Nanobody substitutions against an acyl-CoA thioester hydrolase

The target is an acyl-CoA thioester hydrolase, an enzyme that cleaves acyl-CoA into a free acid and coenzyme A.

Target sequence: MTSTAIPHSFPIGIDPADIDFMGHVNNASYLKWVQAAVISHWQRLAPADAVASHLWVALKHEITYRKPAFLDDEVIATVLLEKVQGARAFYETIIRRGEDVLAEVRSSWCCLDAETLRPARLTDSVIEHFYPPRD

Starting nanobody: EVQLVESGGGVVQPGGSLRLSCAASGFTISNQDMYWYRQAAGIERELIASIGLGNPTYYVDSVKGRFTISRDNSENTMYLQMNSLRAEDTGLYYCAATLFTGGGIYDFYWGQGTLVTVSS

Predicted complex (target, then binder):
Amino acid sequence: MTSTAIPHSFPIGIDPADIDFMGHVNNASYLKWVQAAVISHWQRLAPADAVASHLWVALKHEITYRKPAFLDDEVIATVLLEKVQGARAFYETIIRRGEDVLAEVRSSWCCLDAETLRPARLTDSVIEHFYPPRD
Amino acid sequence: EVQLVESGGGVVQPGGSLRLSCAASGFTISNQDMYWYRQAAGIERELIASIGLGNPTYYVDSVKGRFTISRDNSENTMYLQMNSLRAEDTGLYYCAATLFTGGGIYDFYWGQGTLVTVSS
């Protein structure tokens, strides 16, 4: 399984509270956008029983800020699952305004069993939902 | 019924250009993530380009700078402009789309493919 996972785009709502005293979006707000986008990606693609039985904990975000964002911008996150290794998932998220890249983010996450709160491996059948159907 | 129908494939010499079209029916392409994939002989289909909500584009490195994805919402058609074609671009080209069906669930759809052959 070496093909590229399906990239998905998610609209970002910019809240006036995200704007700092300098008139652009606070860099910390990008982190909450990334987490919301990655969790939404999971919830939309994974089977409903997997969503109900698993939780996700972010382990690391590496964020490169390219350009500032402003209140009136139409900002879109493009989310791509890079790989899964056991209970860990690795994501790339690109934050854009049209063709302008505002931030590039690489993240790792750990999947937990929702009842025991221990790490849970993702099965191949769940992972396959993140890739185009073979038919 | 959702359908994606590719056209514009053909035989072209290295360095040449082709424009692929993907006519969509059964849904409106605006605000949907849409994709071009290609499949060379003996290889799994690979993503080459995508266009998403608000028209951000993504390209894999092998086509970046040579291929351009776009769409015309009034004609409900997506395009792939392919320039500076190389022999390794030979393959079957598929358009694809993800659709929101309500309730936040994605459905993924393939076209039937159009063949591009780059040969001298």
């Amino acid at each position: 399984m070496t093909s590229t996972a399906i990239p998905h785009s998610f609209p970002i709502g910019i809240d006036p509270a995200d704007i700092d005293f300098m008139g652009h979006v606070n860099n910390a707000s990008y982190l909450k956008w990334v987490q919301a986008a990655v969790i939404s990606h999971w919830q939309r693609l994974a089977p409903a029983d997997a969503v109900a039985s698993h939780l996700w904990v972010a382990l690391k975000h590496e964020i490169t800020y390219r350009k500032p964002a402003f209140l009136d911008d139409e900002v879109i996150a493009t989310v791509l699952l890079e790989k899964v290794q056991g209970a860990r998932a690795f994501y790339e998220t690109i934050i854009r305004r049209g063709e302008d890249v505002l931030a590039e983010v690489r993240s790792s996450w750990c999947c937990l069993d929702a009842e025991t709160l221990r790490p849970a491996r993702l099965t191949d059948s769940v992972i396959e939902h993140f890739y185009p159907p073979r038919d | 019924e959702v359908q994606l129908v590719e056209s514009g494939g053909g035989v072209v010499q290295p360095g040449g250009s082709l424009r692929l079209s993907c006519a969509a029916s059964g849904f409106t392409i605006s605000n949907q993530d849409m994709y071009w994939y290609r499949q060379a002989a003996g290889i799994e289909r690979e993503l080459i380009a995508s266009i998403g909500l608000g028209n951000p584009t993504y390209y894999v490195d092998s086509v970046k700078g040579r291929f351009t994805i776009s769409r015309d919402n009034s004609e409900n058609t997506m395009y792939l402009q392919m320039n500076s074609l190389r022999a390794e671009d030979t393959g079957l080209y598929y358009c694809a789309a993800t659709l929101f069906t309500g309730g936040g669930i994605y459905d993924f759809y393939w076209g039937q493919g159009t063949l591009v052959t780059v040969s001298s």

The site includes the target's N-terminal stretch through P11, helix residues R44 and L45, a strand surface around I76 and R96, and the C-terminal region from H129. Numbering is sequential along each chain, with no antibody scheme, and residues belong to the nanobody unless assigned to the target.

All structures are models, and the binding effects estimated from them have not been tested experimentally. Each candidate is made from and compared with the parent, the best design so far, which changes only when a candidate outranks it.

What do L53N, P56Y, Y58W and Y106L do together?

Result: Predicted affinity decreases. In the parent, L53 and P56 of CDR2 rest against target I76, while Y106 of CDR3 meets target H8, R44 and L45. The candidate cannot be placed reliably, and the loss cannot be assigned to any one substitution.

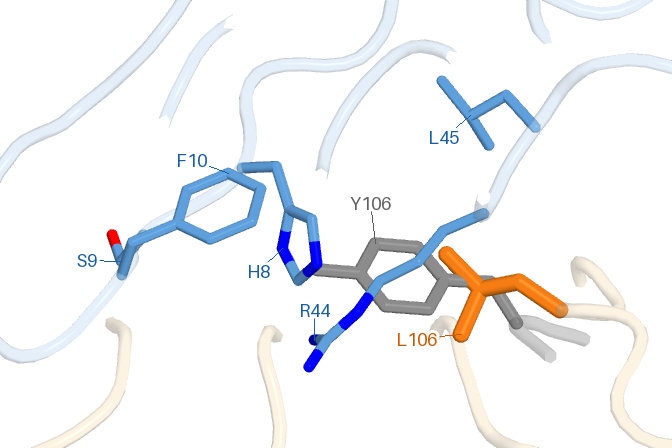
Y106L is shown with the old side chain in gray, the new one in orange, and target residues including H8, R44 and L45 in blue. These views use one predicted model apiece and draw its polar contacts as dashes; the text follows the consensus of the predictions, so the two can differ.

What does Y106L do alone?

Result: It is predicted to weaken binding. Besides its packing, the parent's tyrosine hydrogen-bonds to target R44. Leucine's contacts are uncertain, but a shorter side chain with no ring or hydroxyl probably covers this patch less well.

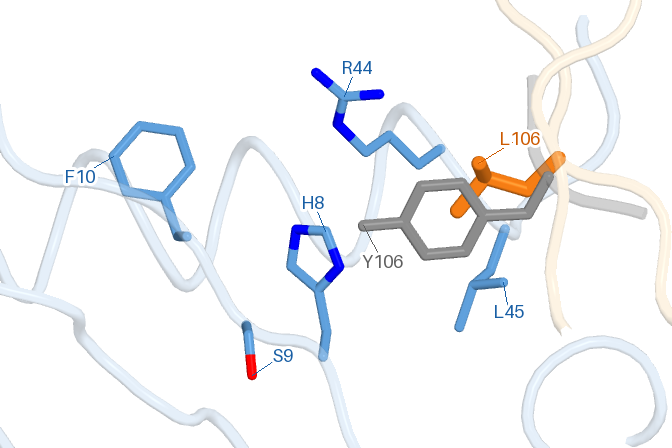
Y106L is seen beside target H8, S9, F10, R44 and L45.

How does a candidate with D33S, Y35F, L53F and P56A fare?

Result: Predicted affinity falls. In the parent's CDR1, D33 hydrogen-bonds to target S9, and Y35 to the backbone of target P7. Serine has less reach and phenylalanine lacks the hydroxyl, so both links may suffer, though no dependable structure confirms this and CDR2 changes too.

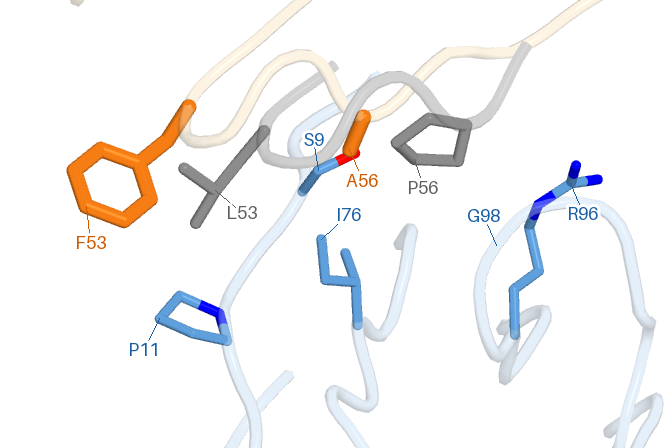
L53F and P56A appear with target P11, I76 and R96.

What follows from G52Q?

Result: This substitution is predicted to impair binding. G52 in CDR2 only grazes target S9. The candidate's placement is unresolved, but there may be little room for a side chain here, or the loop may need glycine's flexibility.

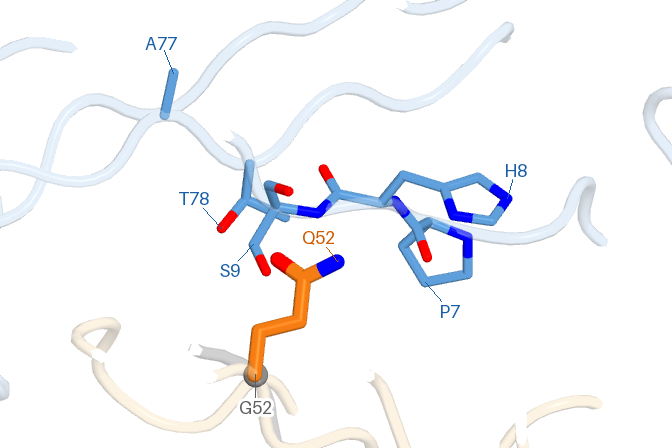
G52Q is laid onto the parent's pose near target S9 and T78.

What about D33Q by itself?

Result: Predicted affinity decreases. D33 lies against target H8 and hydrogen-bonds to both the backbone and side chain of target S9. Glutamine is longer and uncharged, and plausibly fits this arrangement poorly, although its own contacts cannot be established.

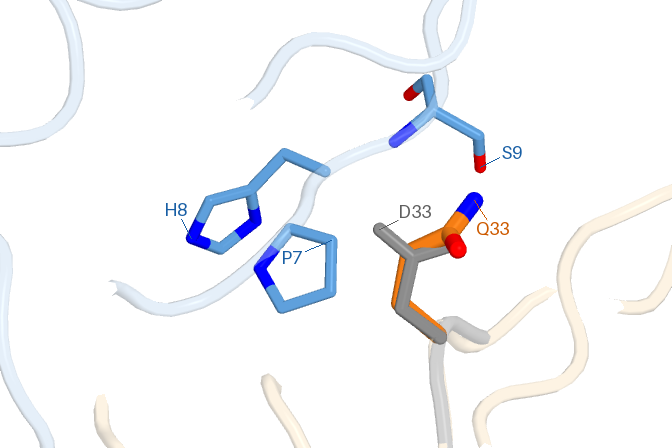
D33Q is overlaid on the parent's pose beside target P7, H8 and S9.

What is the effect of I105G?

Result: Predicted affinity rises, and this candidate becomes the parent. Position 105 in CDR3 only brushes target R44 before and after. Elsewhere, F100 gains contact with target L45 and Y106 with target H129, while D33 trades a hydrogen bond to target S9 for one to target H8. CDR2 loses some packing on target I76 and R96. Glycine may help indirectly, by letting CDR3 settle differently.

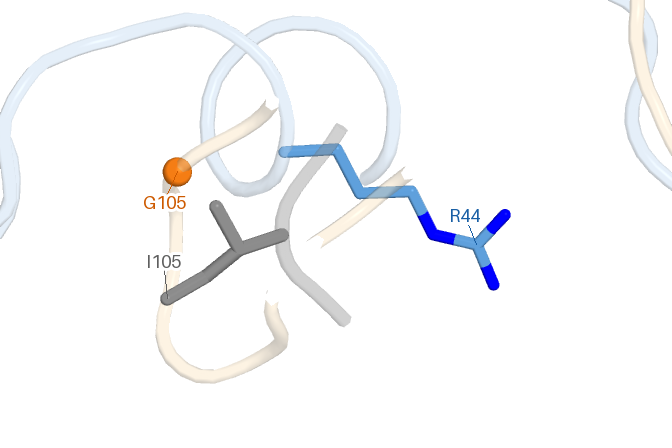
I105G is shown next to target R44.

How do the aromatic exchanges Y35F, Y58F, Y106F and F108Y play out?

Result: Predicted affinity falls sharply. The parent's Y35 and Y106 hydrogen-bond to the target backbone at P7 and H129, and F108 sits against target I6, P132 and P133. Removing those hydroxyls while adding one at a nonpolar patch could be costly, but the modeled complex is too uncertain to tell.

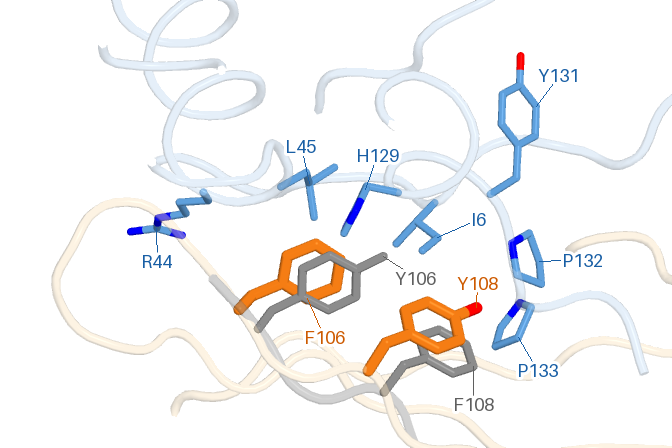
Y106F and F108Y appear among target I6, L45, H129, P132 and P133.

What happens with G52Y and G104L?

Result: The pair is predicted to weaken binding greatly. Both glycines touch the target only lightly, G52 at target S9 and G104 around target R44. No reliable arrangement emerges. Crowding at position 52 would agree with G52Q, though G104L may contribute.

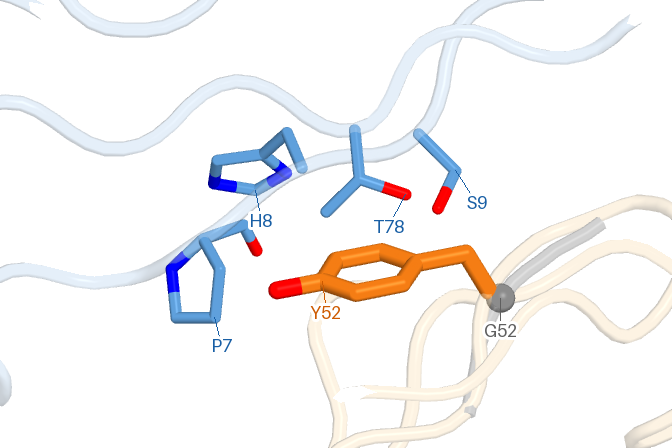
G52Y is superimposed on the parent's pose with target P7, H8, S9 and T78.

What comes of Y35M with G105N?

Result: Predicted affinity is essentially unchanged, so the parent stays. M35 still meets target P7 but gives up tyrosine's hydrogen bond and its contact with target I6, while N105 has no lasting partner. D33 and L53 also lose interactions. The contacts do not explain why these losses are tolerated.

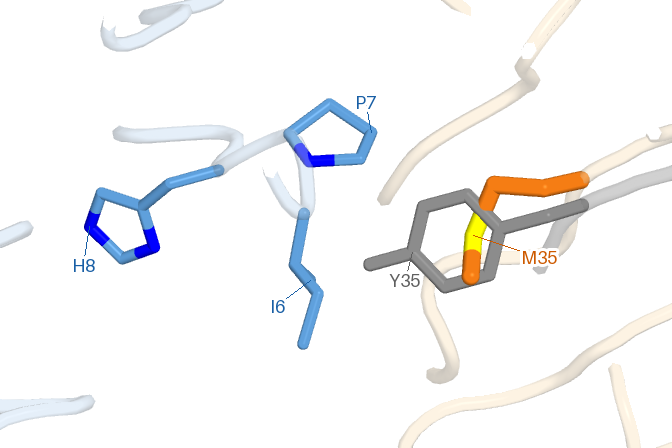
Y35M is drawn with target I6, P7 and H8.

How does the combination of P56M, Y58L, G105D and Y106F compare?

Result: Predicted affinity increases greatly, and all four substitutions pass into the new parent. M56 keeps proline's contact with target I76 and also reaches target R96 and G98. F106 lacks the hydrogen bond to target H129 but lies against target H8, R44 and L45. L58 makes no steady contact, while L53 gains a backbone hydrogen bond to target S9. D105 only skims target R44, though their opposite charges may help. No single substitution can be credited.

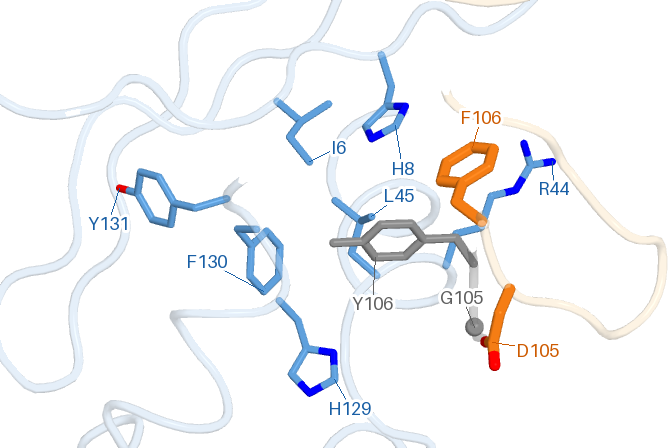
Y106F and G105D are shown with target H8, R44, L45 and H129.

What do D33Q, Y35V, T98Y and F106H bring?

Result: They are predicted to impair binding severely. In the parent, D33, T98 and F106 all touch target H8, with Y35 alongside at target I6 and P7. The new contacts are unknown, but D33Q is already unfavorable alone, and a bulky Y98 might crowd this cluster.

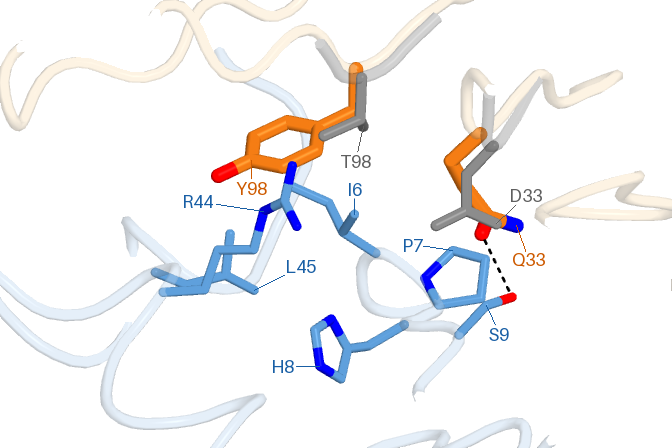
D33Q and T98Y appear near target P7, H8, S9 and R44.

And D33T, T98Q, F100L and F108Y?

Result: Predicted affinity decreases steeply. These substitutions alter two partners of target H8, a light contact with target R44, and the ring against target P132 and P133. Disturbing D33's hydrogen bonds is one possible cause, but there is no trustworthy structure to check it against.

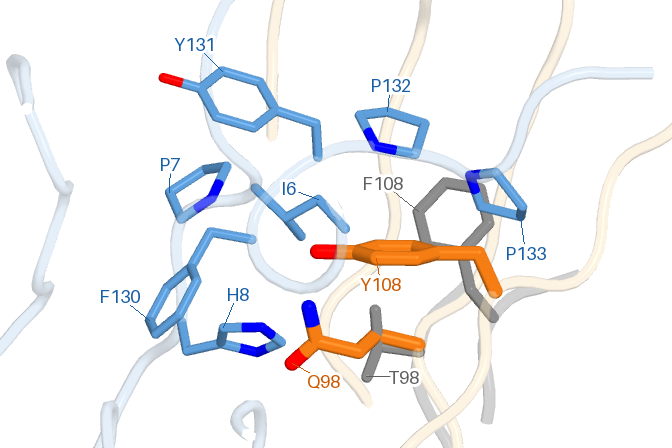
F108Y and T98Q are laid onto the parent's pose with target I6, H8, P132 and P133.

Where do L53G, M56P, T98S and F106Y lead?

Result: There is a large fall in predicted affinity. The parent's L53 spans target S9, F10, P11 and I76, and glycine has no side chain to do so. That loss is a reasonable suspect, although it is not tested alone and the candidate's position on the target is unclear.

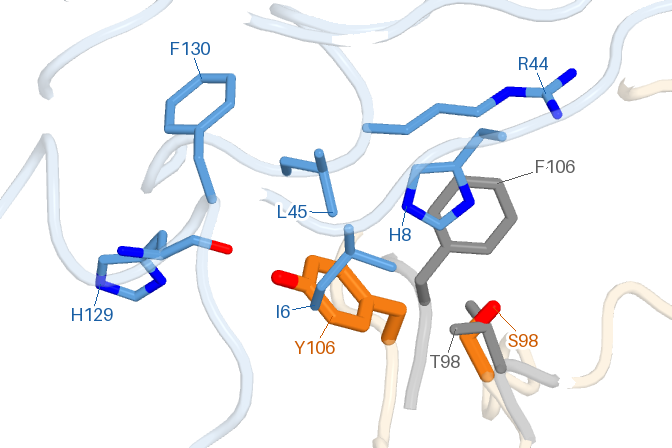
F106Y and T98S are overlaid on the parent's pose near target H8, L45 and H129.

What does pairing M56A with F106Y do?

Result: The pair is predicted to strengthen binding, and the candidate becomes the parent. A56 retains only the contact with target I76. Y106 moves from target H8 and R44 toward target I6, keeps target L45 and regains the hydrogen bond to the backbone of target H129. L58 now meets target T78. These gains may outweigh methionine's lost contacts, but the two substitutions are not separated.

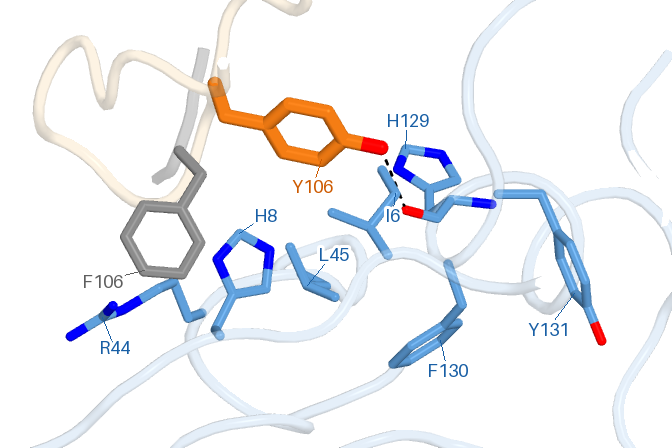
F106Y is seen among target I6, H8, R44, L45 and H129.

What does T98S do on its own?

Result: Predicted affinity holds about level, and T98 is kept. Serine replaces threonine's packing against target H8 with a hydrogen bond, and D33 gains a salt bridge to target R44. The polar gains may simply offset the missing methyl group.

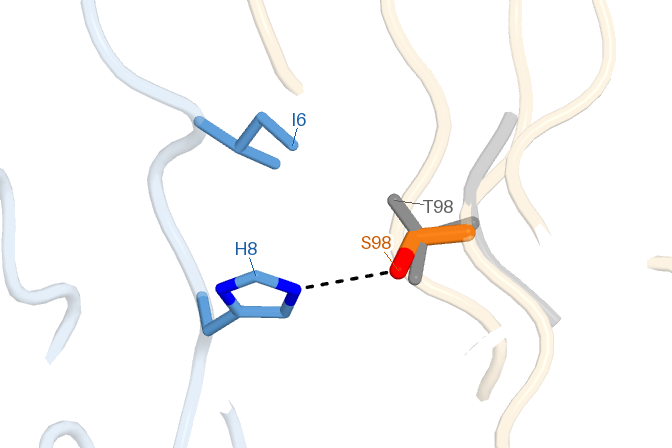
T98S is shown beside target I6 and H8.

The best design overall is the candidate made with M56A and F106Y. It differs from the start by P56A, Y58L and I105D, and its predicted affinity is far higher, with a confidently modeled interface.

Final sequence: EVQLVESGGGVVQPGGSLRLSCAASGFTISNQDMYWYRQAAGIERELIASIGLGNATLYVDSVKGRFTISRDNSENTMYLQMNSLRAEDTGLYYCAATLFTGGGDYDFYWGQGTLVTVSS

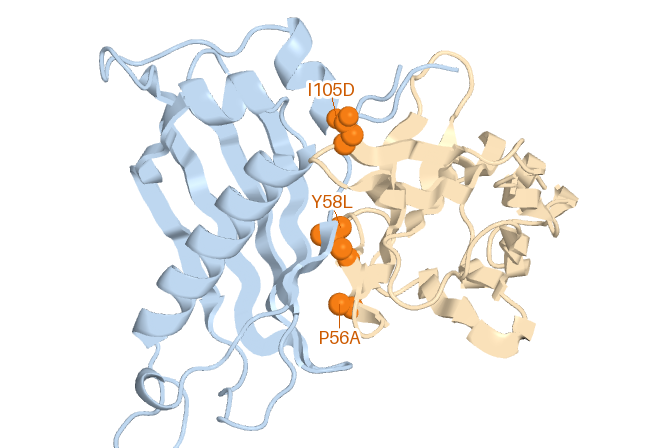
The final complex has the target in pale blue, the nanobody in pale orange, and the side chains that differ from the start as orange spheres.

The predictions favor a binder that follows the target's N-terminal stretch, with a short hydrogen-bonding aspartate at 33 for target S9, tyrosine at 35 for target P7, and a nonpolar leucine at 53 for target F10, P11 and I76. Methionine at 35 is tolerated alongside G105N, and either threonine or serine at 98 suits target H8. The rings of Y37, F108 and W110 cover target P132, F100 meets the target helix, and framework E44, R45 and L47 hold the target's first residues.

Position 106 does best with an aromatic ring, as both tyrosine and phenylalanine occur in improved candidates. Glycine is preferred to isoleucine at 105, while A56, L58 and D105 are supported only in combination. The predictions argue against glutamine at 33, leucine at 106, and large side chains in place of G52.